This site asks a binder to cover greasy helical surface while also satisfying the charged side chains that run through it. The target is a J domain-containing protein from Nitrospina, possibly one domain of a longer chain, and the binder is a 120-residue nanobody.

Target sequence: MFDKLFDWMKKNEPSKEAPPETAELTPEAKQALIKNWYATLGVPEGSDLGTCRRAWKQLLAKYHKDLISEDDDAQQEASRMTQRINEAYRGLQDELF

Starting nanobody: QVQLQESGGGLVQAGGSLRLSCAASGSIFEFSIMGWYRQAPGKQRELLASILFDGSANYADSVKDRFTISRDNAKNTVYLQINSLKPEDTAVYYCNSDGISADGRDYDYWGQGTQVTVSS

The predicted pose of the binder on its target:
């Protein structure tokens, strides 16, 4: 009974517009991006990947019901928020892994 | 509740390849981070690769040239292609699933492992 969630994930894969490549950023721009990722997950800067992963899971659980909701406004907001937290976790995983 | 079953291990000659599979049941596979680990005798378990639900993957430096992780959300399965095998790759390989369940609860489950043995 997870076909709707699977369909959402397929439709909401990362944007075709690529994020900035980390190797091409100035140190200041890279630090700002990293700071924003920590802030998006609601964890202190410098948190380890395990802490970031737990925060990411808590945020996903917060939006889980709305992602499968029949309320279109709630679903759209949850989809938007989930994309933001996923981008933040992916960015931090790439930096800290 | 959540069960992970690894398969695809076995005995292989150095330079050979294997494809490990990890089938998940009883979980929301789509909201999981899947990982492959290994543990050789007398050593600590080490993380080899992880893959996000959207297919984004990361690898330990020691294996990134030879190992490829992938996932098939329709089959609730994650794979680890392990190429150019060396005797030092001999270990039990474990699958891990870290995510949220269908009711929104936090989980972190491990498979029972599959043996990979590389002969010289």
């Amino acid at each position: 009974m997870f076909d709707k969630l699977f369909d959402w994930m397929k439709k909401n894969e990362p944007s075709k517009e690529a994020p900035p490549e980390t190797a091409e950023l100035t140190p200041e721009a890279k630090q700002a991006l990293i700071k924003n990722w920590y802030a998006t997950l609601g964890v202190p800067e410098g948190s380890d990947l395990g802490t970031c992963r737990r925060a990411w899971k808590q945020l996903l659980a917060k939006y889980h019901k709305d992602l499968i909701s029949e309320d279109d406004d709630a679903q759209q907001e949850a989809s938007r928020m989930t994309q933001r937290i996923n981008e933040a976790y992916r960015g931090l995983q790439d930096e800290l892994f | 509740q959540v069960q992970l079953q690894e398969s695809g291990g076995g005995l292989v000659q150095a330079g050979g390849s294997l494809r490990l599979s990890c089938a998940a049941s009883g979980s929301i596979f789509e909201f999981s981070i899947m990982g492959w680990y290994r543990q050789a005798p007398g050593k600590q378990r080490e993380l080899l690769a992880s893959i996000l639900f959207d297919g984004s993957a990361n690898y330990a430096d020691s294996v990134k040239d030879r190992f490829t992780i992938s996932r098939d959300n329709a089959k609730n399965t994650v794979y680890l292609q392990i190429n150019s095998l060396k005797p030092e790759d001999t270990a039990v390989y474990y699958c891990n699933s870290d995510g949220i369940s269908a009711d929104g609860r936090d989980y972190d489950y491990w498979g029972q492992g599959t043996q990979v043995t590389v002969s010289s």

Numbering is sequential along each chain and follows no antibody scheme. All structures and effects on binding are computed estimates, untested by experiment. Each candidate carries one substitution in the binder and is compared with the parent, the best design so far.

The predicted effect of S to H at position 101 is neutral. This CDR3 serine has no steady contact with the target, so there is probably little to lose. The histidine candidate cannot be placed reliably, and the parent stays.

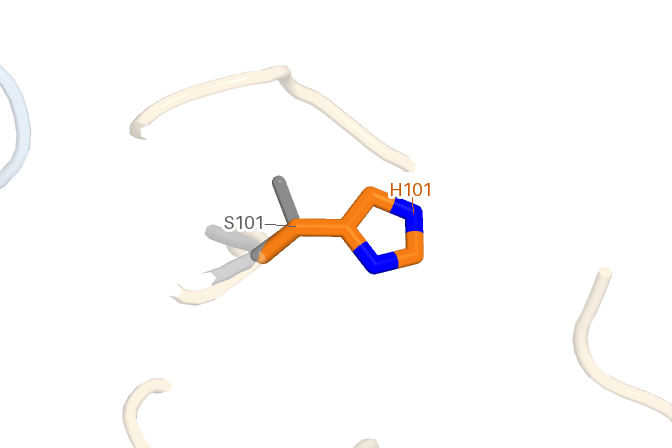
S to H at position 101, with no target residue near enough to draw; close-ups show the old side chain in gray, the new in orange and target residues in blue. In every panel, a dashed line is a polar contact in that particular model; the text goes by what most predictions agree on, which may be fewer bonds.

Take G to S at position 104, which is predicted to hurt binding. The CDR3 glycine only grazes the target's A61, and the serine model is too uncertain to read. Glycine may allow a backbone turn that other residues find costly, and it stays.

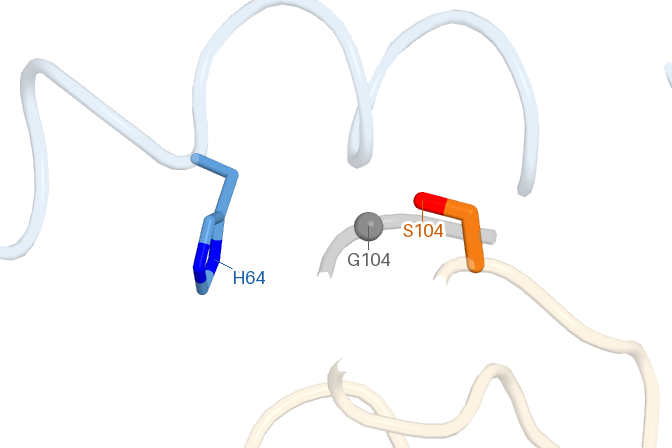
G to S at position 104, with target H64.

Computationally, the candidate with D to N at position 106 binds less well than the parent. This CDR3 aspartate forms a salt bridge with the target's K57. Asparagine keeps the shape but drops the charge, a likely reason for the loss, although its own pose is unresolved. The aspartate remains.

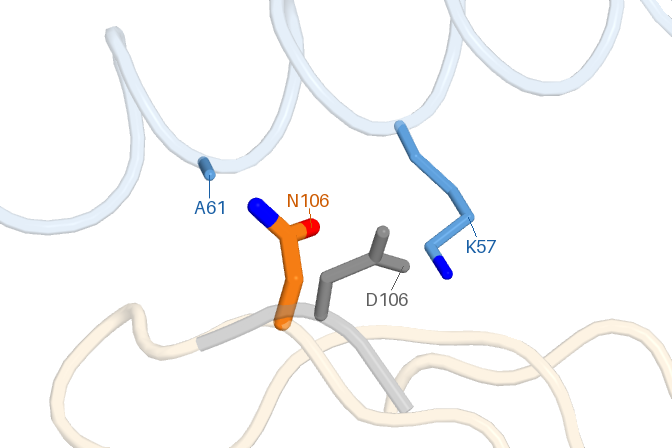
D to N at position 106, with target K57 and A61.

Introducing I to L at position 33 impairs predicted binding. In CDR1, the isoleucine rests against the target's R53, W56 and Y89. Leucine is just as greasy but branches farther from the backbone, so shape may matter here. No dependable pose confirms that, and isoleucine is retained.

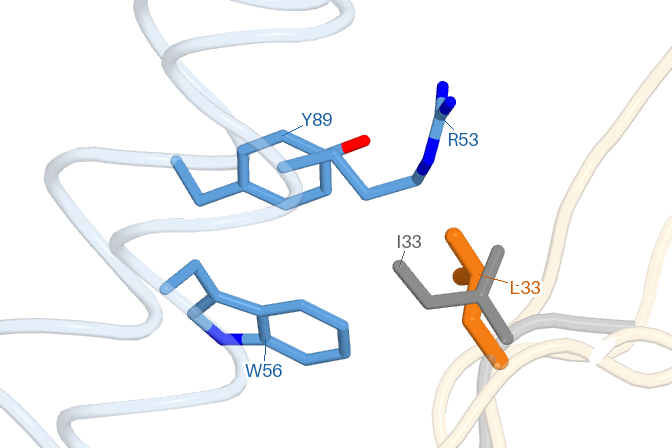
I to L at position 33, with target R53, W56 and Y89.

With Y to N at position 107, binding would probably be compromised. The CDR3 tyrosine merely brushes the target's K57, too little to explain the loss, and the candidate's placement is uncertain. The parent is unchanged.

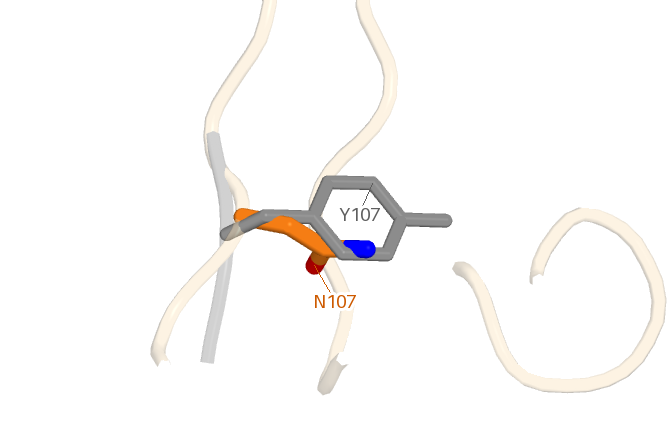
Y to N at position 107, with no target residue near enough to draw.

As a result of G to A at position 104, computed affinity decreases. The glycine lies at the edge of the target's A61, and the alanine gives no trustworthy pose. Since a bare methyl fares like serine, the hydroxyl was probably not the problem. Glycine stays.

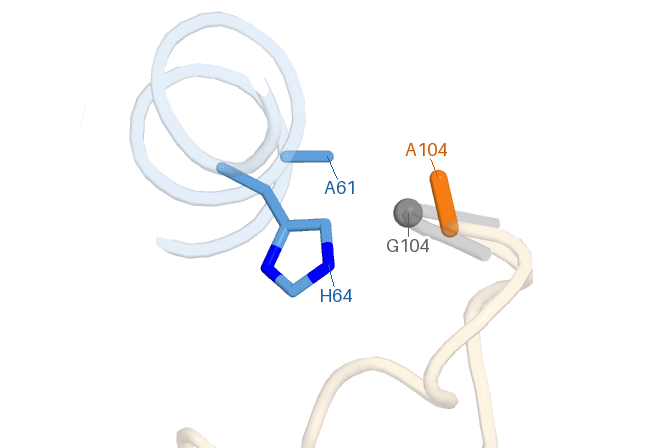
G to A at position 104, with target A61 and H64.

The modeled effect of L to V at position 52 is neutral. This CDR2 leucine packs against the target's Y89, whereas the shorter valine only skims its W56 and N86. The binder shifts, and its F31, I33 and D54 lose contact with target H64, R53 and P14, respectively. The contacts do not explain why this costs so little, and leucine is kept.

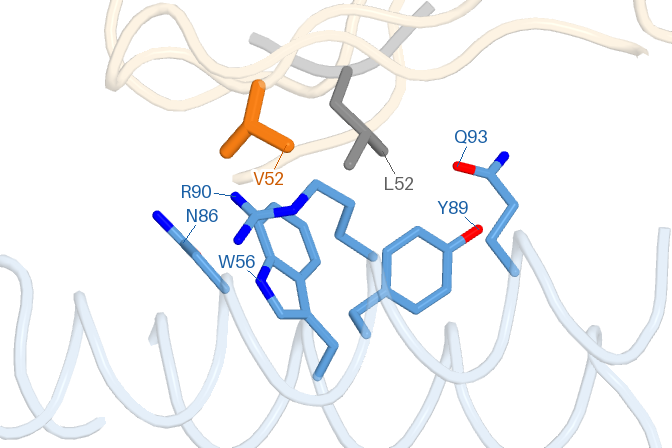
L to V at position 52, with target W56, N86, Y89, R90 and Q93.

Consider D to L at position 98, which is expected to hurt binding. The CDR3 aspartate makes salt bridges with the target's R53 and K57. Leucine would leave those positive charges without their partner, a plausible penalty, though the model cannot settle on a pose. The substitution is dropped.

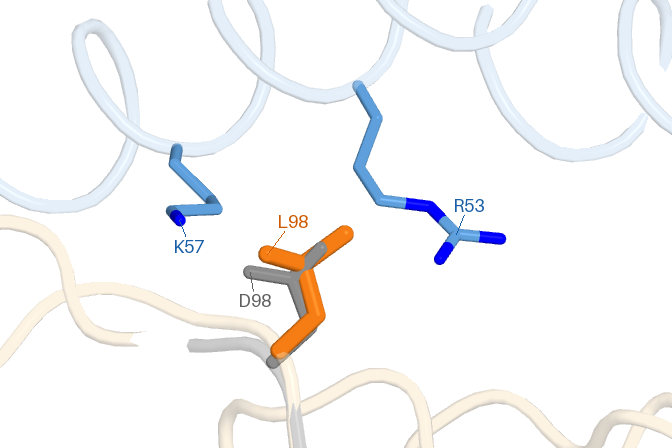
D to L at position 98, laid onto the parent's pose, with target R53 and K57.

In the calculations, G to I at position 104 compares unfavorably with the parent. A bulky, branched residue replaces the glycine beside the target's A61, and the binding mode is again unclear. Serine, alanine and isoleucine all lose, suggesting that the loop needs glycine's flexibility or its lack of bulk. Glycine remains.

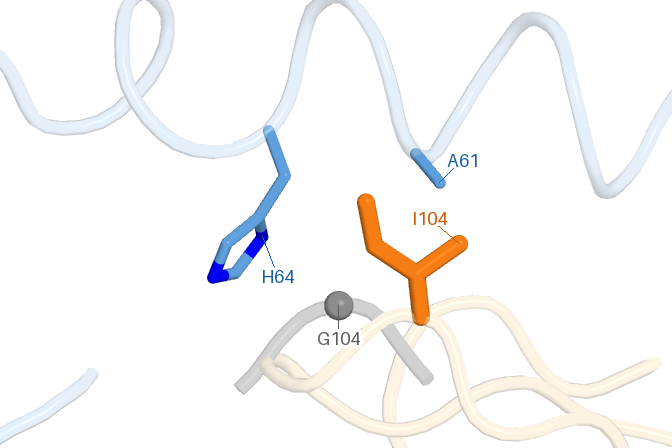
G to I at position 104, with target A61 and H64.

Placing G to N at position 99 in this binder impairs modeled binding. This CDR3 glycine lightly touches the target's K57 and directly follows the binder's D98. A side chain might disturb that charge pairing, but the model is too unsure to show it. The parent stands.

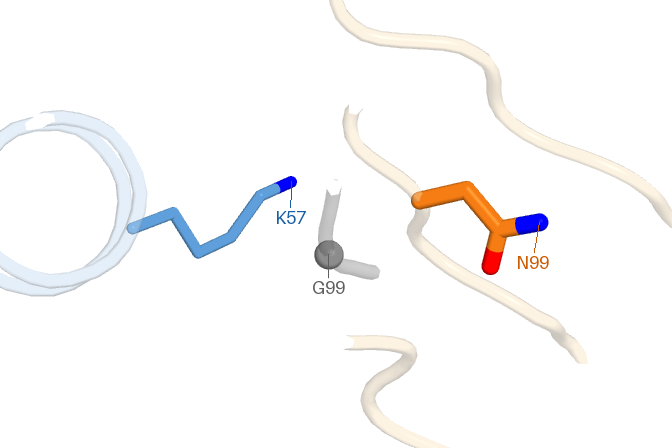
G to N at position 99, with target K57.

With E to Y at position 30, binding would probably be about the same. The CDR1 glutamate lies against the target's F2 and L5, nonpolar partners that have no use for its charge. A ring might seem a natural fit, yet there is neither a gain nor a reliable pose. Glutamate stays.

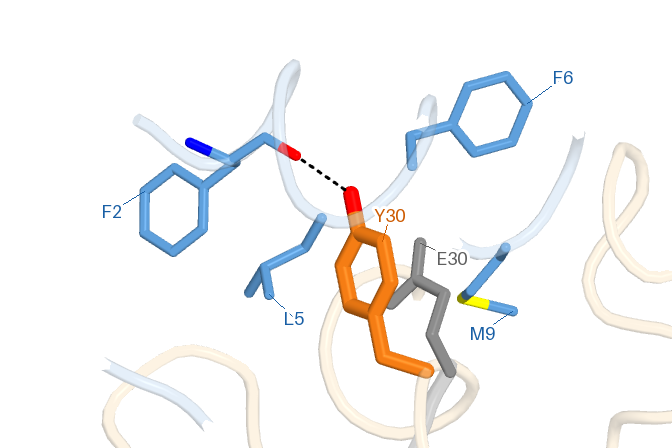
E to Y at position 30, with target F2, L5, F6 and M9.

Following D to A at position 98, predicted affinity falls. The carboxylate that pairs with the target's R53 and K57 is gone, and the candidate's pose is doubtful. Small alanine loses as larger leucine did, which points to the missing charge more than to crowding. Aspartate is retained.

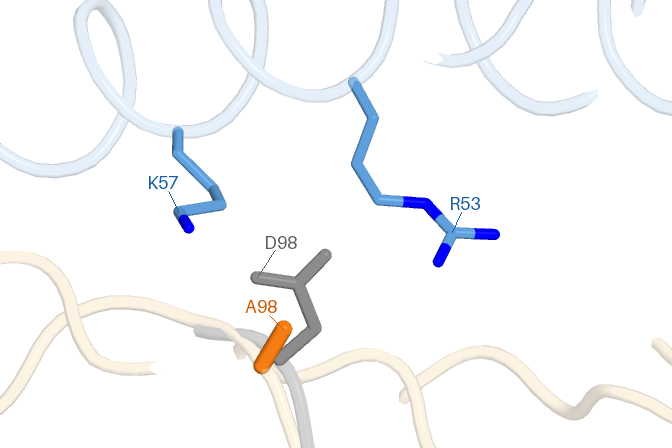
D to A at position 98, laid onto the parent's pose, with target R53 and K57.

The predicted effect of I to F at position 28 is positive. The CDR1 isoleucine only grazes the target's F2, while phenylalanine packs against its L5 and H64. The binder's E30 and F31 give up their respective contacts with those same residues, and its S50 loses a hydrogen bond to target Q93. The larger, flat ring apparently covers this patch well enough to outweigh those losses. This candidate becomes the parent.

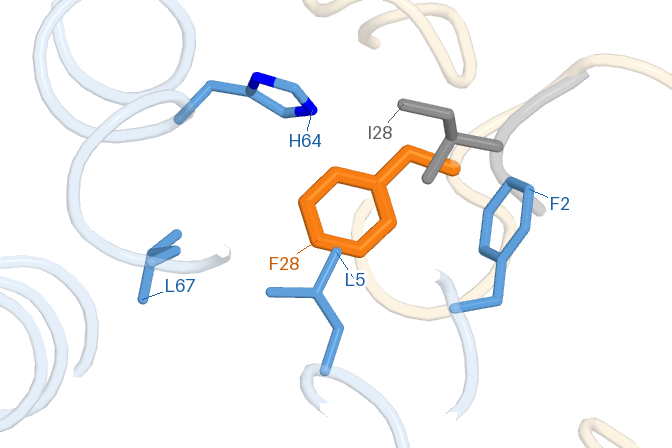
I to F at position 28, with target F2, L5, H64 and L67.

Take D to V at position 108, which is predicted to hurt binding. This CDR3 aspartate makes only glancing contact with the target's K57. It may still contribute longer-range attraction or support the loop, but the valine model is too uncertain to say. The parent keeps its aspartate.

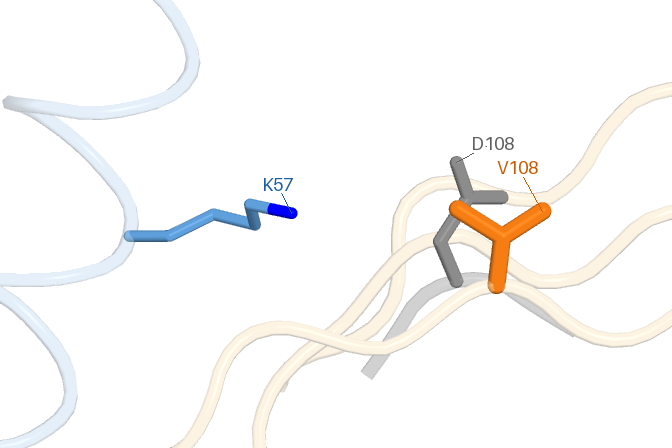
D to V at position 108, with target K57.

Computationally, G to N at position 99, now alongside binder F28, binds far less well than the parent. The glycine here skims the target's W56 and K57, and the asparagine candidate again has no settled pose. A loss in both backgrounds suggests a tight spot or a backbone shape that suits glycine, which stays.

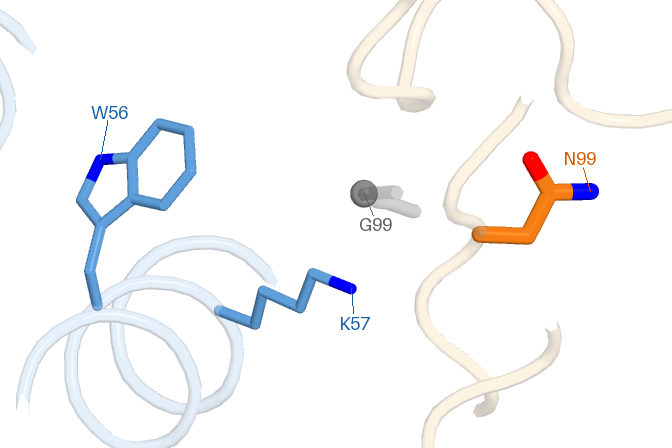
G to N at position 99, with target W56 and K57.

Introduced into this parent, Y to N at position 107 severely impairs predicted binding. The tyrosine's backbone now hydrogen-bonds to the target's K57. Asparagine has the same backbone atoms, so the ring may help by holding the loop in position. That is an inference without a reliable candidate pose. Tyrosine remains.

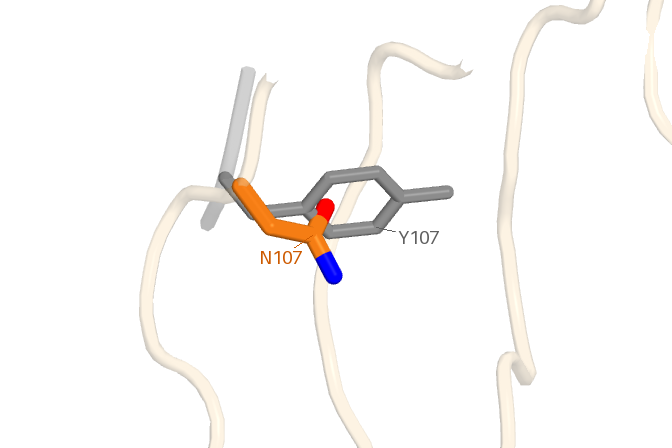
Y to N at position 107, with no target residue near enough to draw.

With F to W at position 28, binding would probably be weakened. Phenylalanine sits against the target's L5 and H64, while the tryptophan candidate cannot be placed with confidence. The indole may be too large or the wrong shape for a patch that prefers phenylalanine to isoleucine. Phenylalanine is kept.

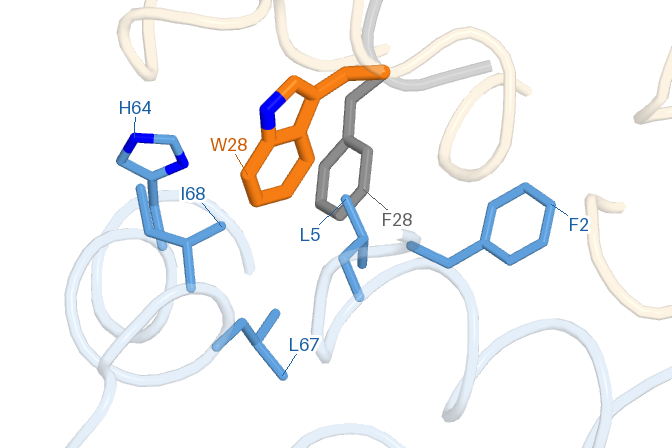
F to W at position 28, with target F2, L5, H64, L67 and I68.

As a result of D to E at position 106, computed affinity increases greatly. In this parent the aspartate packs against the target's K57 without the earlier salt bridge. Glutamate contacts both K57 and Q58 of the target, and binder F28 gains contact with target I68. No new salt bridge appears, so extra reach and better seating are the likelier explanation. The earlier loss with asparagine suggests that keeping the charge also matters. This candidate becomes the parent.

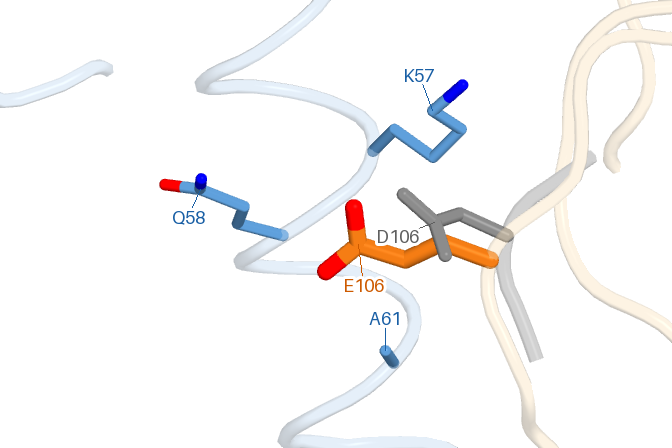
D to E at position 106, with target K57, Q58 and A61.

The modeled effect of A to R at position 102 is positive. Both residues make a backbone hydrogen bond from CDR3 to the target's H64, but arginine also lies against its F2, a contact the alanine had at the start but lacks in this parent. A long chain ending in a flat, charged group suits an aromatic neighbor. Elsewhere, binder E30, F31 and S50 regain target L5, H64 and Q93, respectively, while binder F28 leaves target H64 and I68, and binder F31 leaves target L67. The gain may owe something to this reshuffling, and the substitution is carried forward.

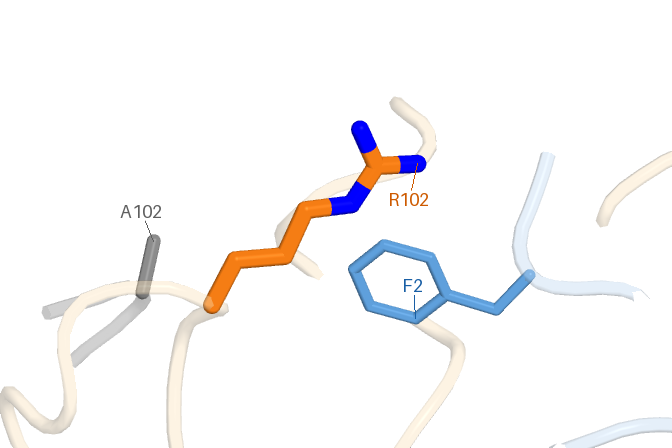
A to R at position 102, with target F2.

That candidate is the best overall, combining I to F at position 28, D to E at position 106 and A to R at position 102. It is predicted to bind far better than the starting nanobody, with moderate confidence in the modeled interface.

Final nanobody: QVQLQESGGGLVQAGGSLRLSCAASGSFFEFSIMGWYRQAPGKQRELLASILFDGSANYADSVKDRFTISRDNAKNTVYLQINSLKPEDTAVYYCNSDGISRDGREYDYWGQGTQVTVSS

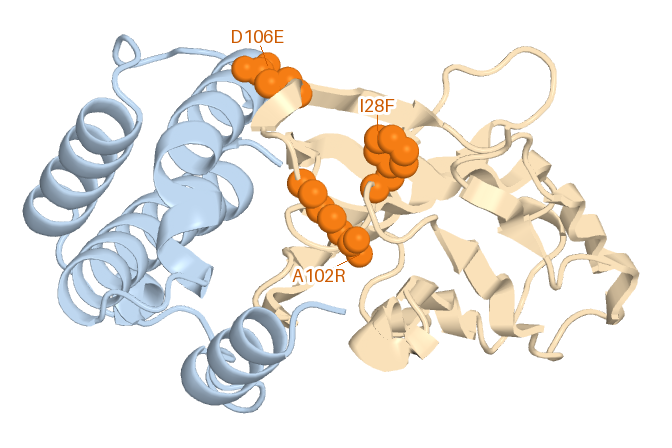
The whole final complex, with the target in pale blue, the binder in pale orange and side chains that differ from the start as orange spheres.

For this target, the predictions favor an acidic CDR3 facing its R53 and K57: aspartate at binder position 98 for the salt bridges, glutamate at 106 for reach, and aspartate at 108. They also favor glycine at 99 and 104 and tyrosine at 107, probably to preserve the loop's shape.

On the nonpolar surface, the models prefer isoleucine at binder position 33 against target W56 and Y89, and arginine at 102 against target F2. They favor phenylalanine at 28, although its contacts fade in the final model and its role is less certain. Binder F31, F53 and I100 supply further packing, while binder S50, D54 and N58 pair with target Q93, R90 and D94, respectively; none of these binder positions was varied. The substitutions tried at 30, 52 and 101 make little predicted difference. The predictions argue against neutralizing the CDR3 acids, adding side chains at its glycines, or assuming that a similar or larger hydrophobic residue will fit as well.